The target is an ArsR-family transcriptional regulator from Clostridiaceae.

Target sequence: MLSVQNFLKLISDESRLRILMLLTETSLCVCELEGILNLSQPKVSKVLSKFRDLGLVTDHRKGKFIYYELHLTDPIQKSMIESLKGHIKDLPQLYSDYQRLALKDQFSTSCCNNIEKKGD

Starting minibinder: SSSSLFDLFNREGIKAFLYLVRLERRAKRKGKKGKGEEEEEEETEEEREIAKAAEKLAKQPIFASLFKAVMA

Backbone model:
Amino acid sequence: MLSVQNFLKLISDESRLRILMLLTETSLCVCELEGILNLSQPKVSKVLSKFRDLGLVTDHRKGKFIYYELHLTDPIQKSMIESLKGHIKDLPQLYSDYQRLALKDQFSTSCCNNIEKKGD
Amino acid sequence: SSSSLFDLFNREGIKAFLYLVRLERRAKRKGKKGKGEEEEEEETEEEREIAKAAEKLAKQPIFASLFKAVMA
Repeated sequence: MLSVQNFLKLISDESRLRILMLLTETSLCVCELEGILNLSQPKVSKVLSKFRDLGLVTDHRKGKFIYYELHLTDPIQKSMIESLKGHIKDLPQLYSDYQRLALKDQFSTSCCNNIEKKGD
Repeated sequence: SSSSLFDLFNREGIKAFLYLVRLERRAKRKGKKGKGEEEEEEETEEEREIAKAAEKLAKQPIFASLFKAVMA
């Protein structure tokens, strides 16, 4: 009951749900999340901080950047995510976000604090 | 905005979802039907409104799919 209630509260916010669903597919840094989702850095960072406090993500440094990885071990939460993915075409924002994952490499090259074009 | 997941799982939708989960778990634990009511006191007006919302939401395919995932 508590894990279901906590998950439902989590997905009741659009920014949290969008970031969560992208992280189910791959690890991402803040810049990639900003670019794919068209969200501000403070908003993305705030959501990731909340996920870390809830134990839903781990982070690791890879070069200059911090990547966030979803660590979902609850089989009920996993099944709920699979249900949402089964209905993804009925969830236009999430469907669009998934399509934009194809652009990940464009944002990872110029990830936060390392904009090659301007640093040259 | 209209029929998005966020409209479905606002504060009322979450209460409705959890109400149905609680009822289903209670029914499975008992395994019985018909011998009067449980030791449930008077149903509040809020609980009655949640039950109405839950009946409506249970017909939505996304809600039904999520409920099945939770109860499996």

Every structure and every change in binding described here was computed, not measured.

Introducing R11E/V70I lowered predicted binding, and the variant could not be placed reliably on the target. The binder's Arg11 had made no lasting contact, while its Val70, in the fourth helix, had rested against the target's Val4, Ile76 and Met80. Isoleucine may have crowded that hydrophobic patch, though the charge reversal at position 11 could also have mattered.

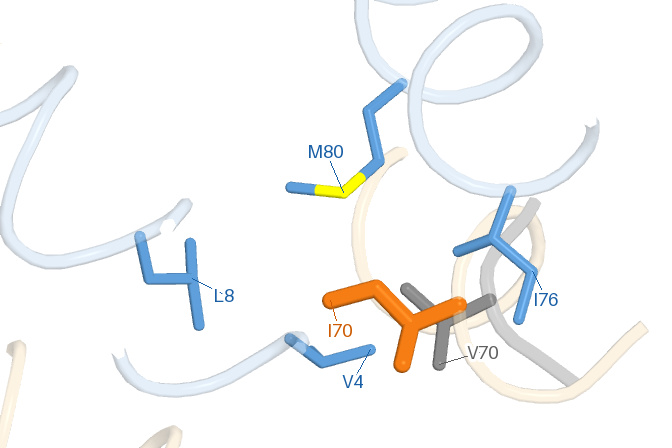
V70I near the target's Val4, Ile76 and Met80, with the old side chain in gray, the new one in orange and target residues in blue. Each close-up shows one of several predicted models, with close polar atoms joined by dashes; some don't hold up in repeat predictions, and the text doesn't count them.

Against the parent, still the starting design, L5E/V70D likely lost on binding by a wide margin. The binder's Leu5, in the first helix, had lain against the target's Leu17, Leu84 and Leu91. Both substitutions put a carboxylate where a hydrocarbon had met hydrophobic residues. Burying charge without a partner is costly, which may be why no convincing complex emerged.

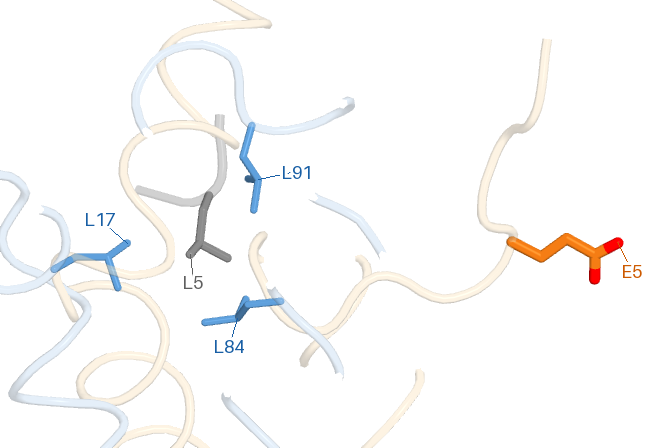
L5E, laid onto the parent's pose, near the target's Leu17, Leu84 and Leu91.

F9K/L66F produced a large loss in predicted binding and left the pose uncertain. In the parent, Phe9 had touched the target's Leu8, and Leu66 had sat against the target's Met80, Ser83 and Leu84. Phenylalanine kept position 66 hydrophobic, so the lysine facing a leucine was the more obvious chemical mismatch, but neither substitution was tested alone.

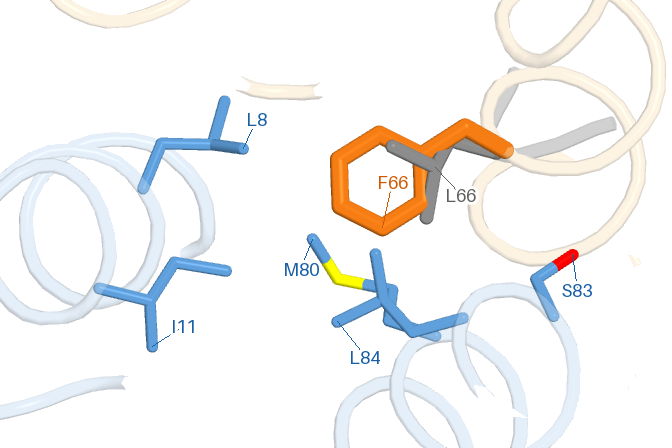
L66F among the target's Leu8, Ile11, Met80, Ser83 and Leu84.

In terms of binding, F6K/R22I presumably made the binder far inferior to the parent. The binder's Phe6 had covered the target's Asp13, Glu14 and Leu17, whereas its Arg22 had only grazed the target's Met1. A lysine beside two acidic residues might look attractive, but the model found no dependable pose. The ring's broad nonpolar face may have been worth more than a possible salt bridge.

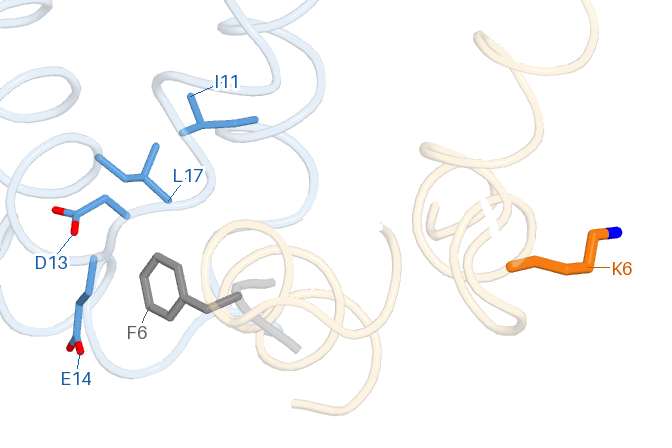
F6K, overlaid on the parent's pose, beside the target's Asp13, Glu14 and Leu17.

Introducing F9Y/F17P sharply lowered predicted binding, with no trustworthy complex to inspect. Both binder phenylalanines had touched the target's Leu8, and Phe17 had also reached the target's Val4. Proline lacks a backbone NH, so it probably disrupted the binder's second helix as well as removing a ring. Tyrosine added a hydroxyl near a hydrophobic surface, possibly a further cost.

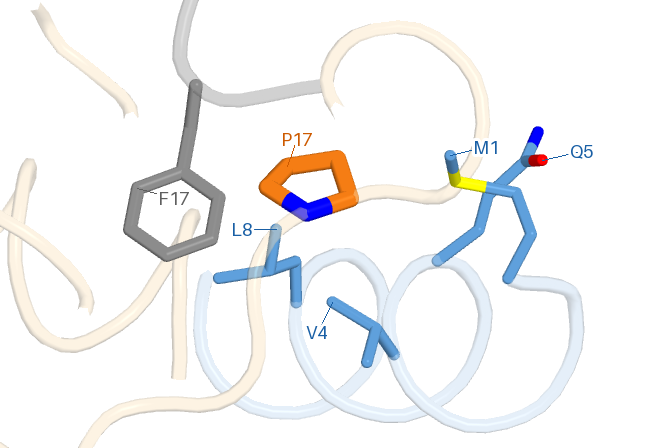
F17P, set on the parent's pose, opposite the target's Val4, Gln5 and Leu8.

Against the parent, F9L/K68D likely won on binding. Where the binder's Phe9 had touched the target's Leu8, the new leucine settled against the target's Ile11 and Ser12, suggesting that a smaller, branched side chain fitted better. Binder position 68 made no stable contact as either lysine or aspartate, though an indirect effect remained possible. The gain came even as the binder's Phe6 lost the target's Asp13 and its Phe17 lost the target's Val4. This variant became the parent.

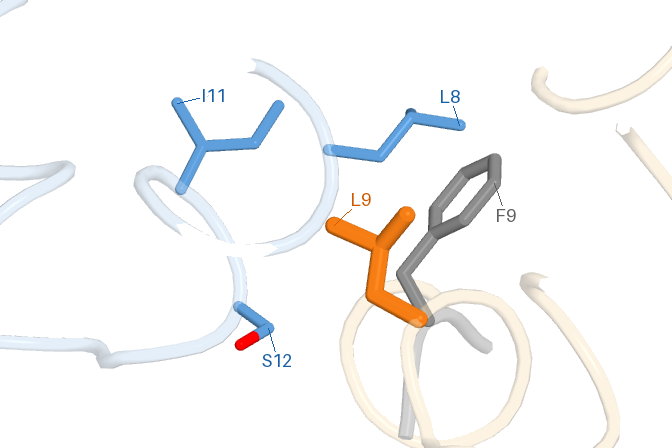
F9L next to the target's Leu8, Ile11 and Ser12.

Introduced into this new parent, F6W/V70I produced a large drop in modelled binding. The tryptophan kept phenylalanine's contacts with the target's Glu14 and Leu17 and added Ser12 and Asp13, while the isoleucine touched the target's Val4 and Met80 just as valine had. Elsewhere, the binder's Leu5 came off the target's Leu84, and its Arg22 off the target's Met1. These modest shifts did not readily explain so large a loss.

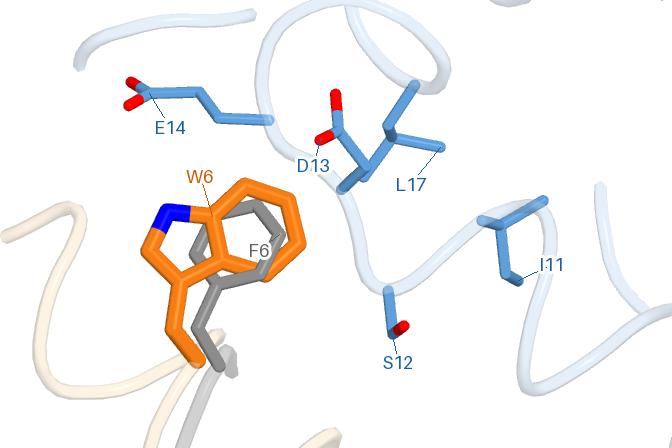
F6W against the target's Ser12, Asp13, Glu14 and Leu17.

R22L/P61L presumably left the binder much inferior to the parent, and its placement became unreliable. Both positions lay at the edge of the interface, with the binder's Arg22 on the target's Met1 and its Pro61 just brushing the target's His87. Such light contacts hardly accounted for the result. Proline often suits the start of a helix, so replacing it may have unsettled the binder's fourth.

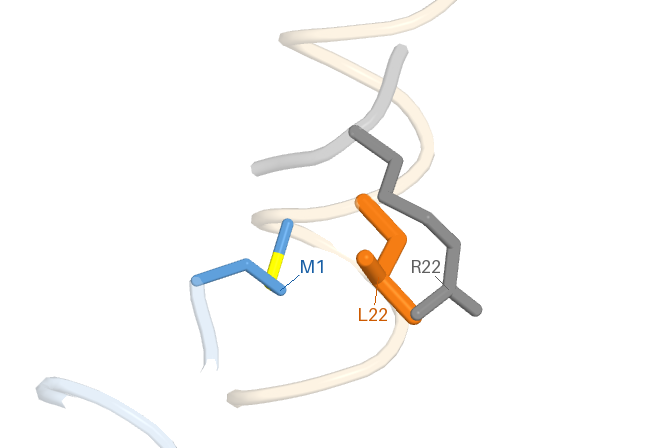
R22L, placed on the parent's pose, near the target's Met1.

Introducing L5F/I62E greatly reduced predicted binding and gave no well-defined pose. In the parent, Leu5 had contacted the target's Leu84 and Leu91, and Ile62 the target's His87 and Leu91, so two binder helices converged on the same leucine. Glutamate brought charge into that cluster, close to the target's Asp90, and phenylalanine brought extra bulk. Either could have spoiled the packing.

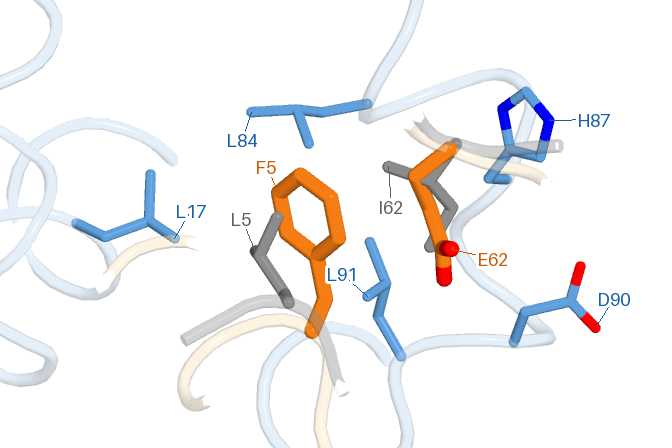
L5F/I62E beside the target's Leu17, Leu84, His87, Asp90 and Leu91.

Compared with the parent, L9S/I62Y likely lost heavily on binding, and the model could not settle on a complex. Serine was too small and polar to be expected to replace the binder's Leu9 against the target's Ile11 and Ser12. Tyrosine put a long, flat ring where the compact Ile62 had met the target's His87 and Leu91. Both sites may depend on an aliphatic side chain of about the parent's size.

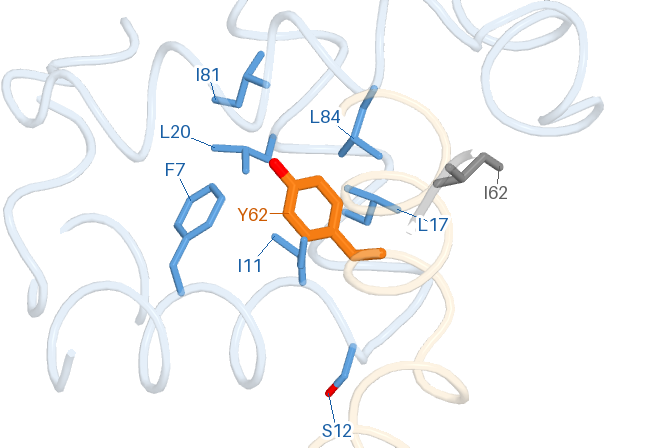
I62Y, laid onto the parent's pose, with the target's Phe7, Ile11, Leu17 and Leu84 among the residues drawn.

L9G/F17L/A69G produced a steep loss in computed binding, without a credible pose. All three substitutions trimmed binder side chains in contact with the target: Leu9 on Ile11 and Ser12, Phe17 on Leu8, and Ala69 on Ser79 and Met80. Glycine also tends to destabilize helices, so the variant probably paid in both buried surface and rigidity.

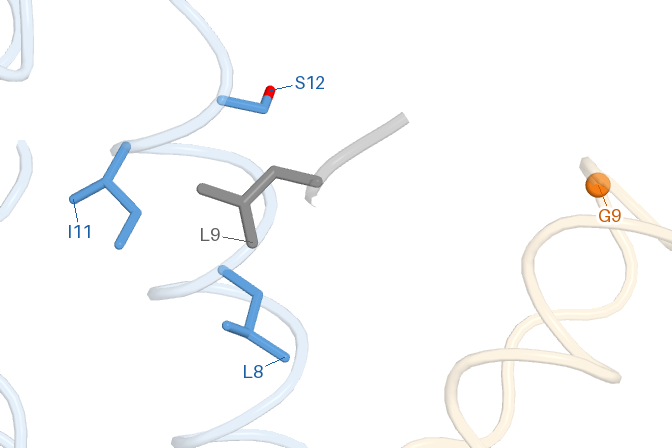
L9G, overlaid on the parent's pose, near the target's Leu8, Ile11 and Ser12.

For binding the target, S2Y/L18F presumably made the binder inferior to the parent. The binder's Ser2 had scarcely reached the target's Pro92. Tyrosine spread over the target's Glu14 and Leu91 through Leu94, hydrogen bonding to Glu14 and, backbone to backbone, to Asp90. At binder position 18, phenylalanine kept the target's Gln5 and traded Met1 for Val4 and Leu8, while the binder's Val21 and Arg22 also lost that methionine. Disturbing this end of the interface may have outweighed the additions, or ordering the binder's terminus may have been costly.

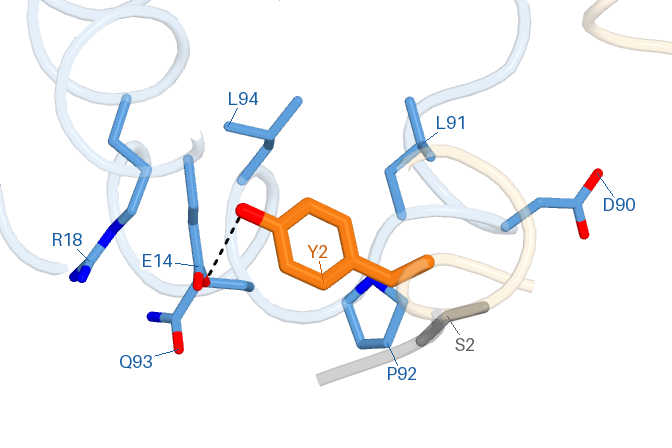
S2Y alongside the target's Glu14 and the stretch from Asp90 to Leu94.

Introducing L18Q/V21W cut predicted binding severely. The binder's Leu18 had touched the target's Met1 and Gln5, whereas glutamine kept only Gln5, now with a hydrogen bond. Tryptophan at binder position 21 met the target's Val4 instead of Met1, and the binder's Arg22 lost Met1 too. An exposed hydrogen bond competes with water, and this one apparently did not make up for the altered nonpolar packing.

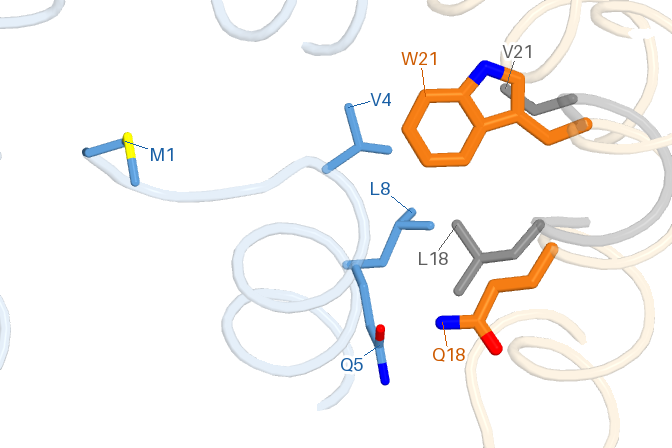
L18Q/V21W facing the target's Met1, Val4, Gln5 and Leu8.

Set against the parent, S2P/L9Y likely lost badly on binding and yielded no reliable pose. The binder's Ser2 had been only a marginal neighbor of the target's Pro92, which made the loss of its Leu9 the stronger suspect. Tyrosine restored a ring beside the target's Ile11 and Ser12, where leucine had seemed to fit better than phenylalanine.

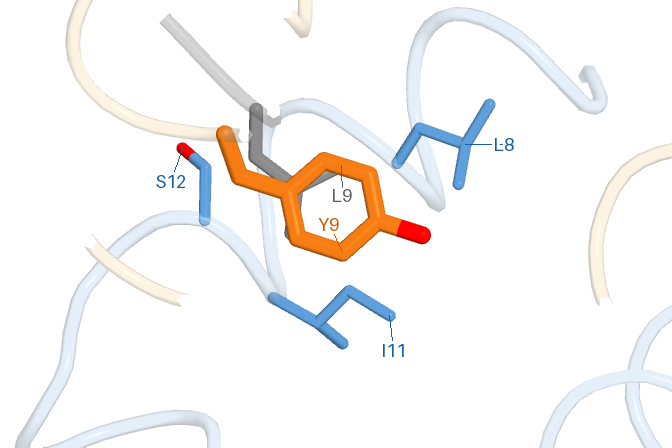
L9Y near the target's Leu8, Ile11 and Ser12.

Introduced into the parent, F6W/N10S produced a gain in predicted binding. The tryptophan held on to the target's Glu14 and Leu17 and extended to Ser12, plausibly because its larger ring covered more surface. Binder position 10, in the loop after the first helix, had no persistent contact before or after, and the binder's Leu5 again left the target's Leu84. Since F6W had fared so poorly alongside V70I, its partner mattered: isoleucine may have hurt, serine may have helped the loop, or both. Both substitutions were carried forward.

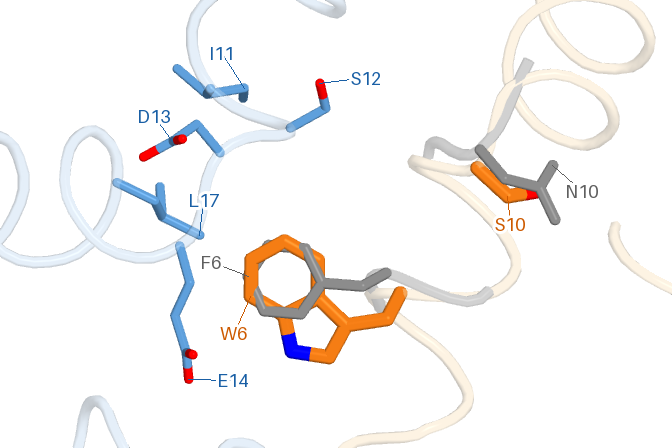
F6W/N10S with the target's Ile11, Ser12, Asp13, Glu14 and Leu17.

In terms of binding, E12M/V70I presumably left the binder inferior to the updated parent. Binder position 12 made no regular contact as either residue, and Ile70 touched the same target residues as Val70, namely Val4 and Met80, so the contacts offered no explanation. V70I had now appeared in three losing variants with different partners, which suggested, without proving, that its extra carbon was unwelcome.

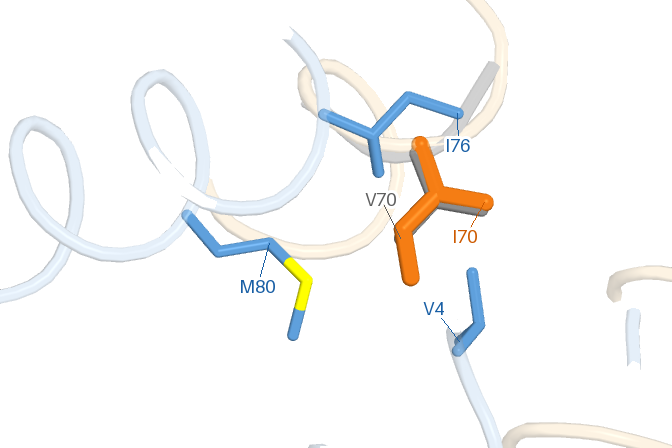
V70I beside the target's Val4, Ile76 and Met80.

Introducing L8I/E43L/L66W raised predicted binding. Binder positions 8 and 43 made no sustained contact with the target before or after. Leu66 had touched the target's Met80 and Leu84, and the tryptophan kept both, reached the target's Leu8 and Ile11, and hydrogen bonded to the backbone of Met80. Indole suits such a site because it combines a wide hydrophobic face with an NH donor. The binder's Ser65 gave up hydrogen bonds to the target's Ser83 and His87, and its Ala69 left the target's Ser79. Trp66 was the likeliest source of the gain, though it was not tested alone, and all three substitutions were kept.

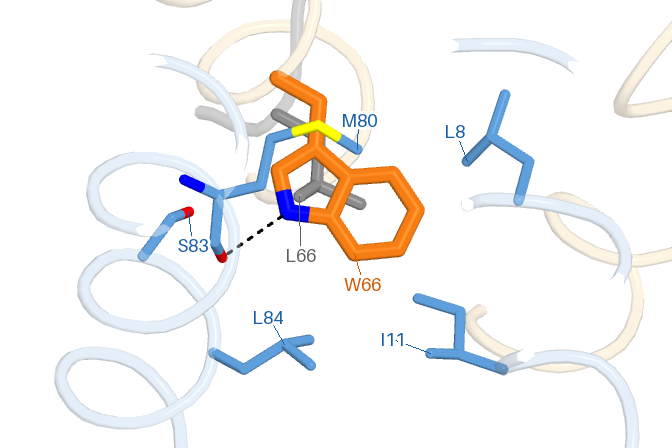
L66W surrounded by the target's Leu8, Ile11, Met80, Ser83 and Leu84.

That variant was the best overall. It carried F6W/L8I/F9L/N10S/E43L/L66W/K68D, had a confidently modelled interface, and was predicted to bind far better than the starting design.

Final sequence: SSSSLWDILSREGIKAFLYLVRLERRAKRKGKKGKGEEEEEELTEEEREIAKAAEKLAKQPIFASWFDAVMA

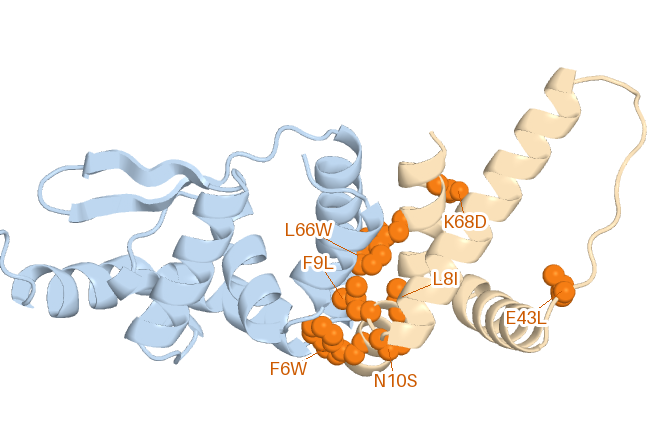
The final complex, with the target in pale blue, the binder in pale orange and side chains that differ from the start as orange spheres.

For this target, the predictions favored a mostly hydrophobic face built from three binder helices. In the first, they favored leucine at position 5 against the target's Leu91, a large aromatic at 6 across the target's Ser12 to Glu14 and Leu17, and leucine at 9 on the target's Ile11 and Ser12. In the second, the binder's Ile14, Phe17 and Leu18 covered the target's Gln5, Leu8 and Lys9. In the fourth, the preferred set was proline at 61 by the target's His87, isoleucine at 62 against the target's Leu84, His87 and Leu91, tryptophan at 66 spanning the target's Leu8, Ile11, Met80 and Leu84, and valine at 70 on the target's Val4.

Because substitutions always came in groups, the warnings are inferences too. The predictions disfavored variants with charge at binder positions 5, 6, 9, 62 or 70, tyrosine or very small residues at 9, isoleucine at 70, and proline or glycine placed within the contacting helices. Extra contacts and hydrogen bonds at the rim did not by themselves bring better predicted binding, and the gains came with nonpolar side chains that appeared to fit the space available.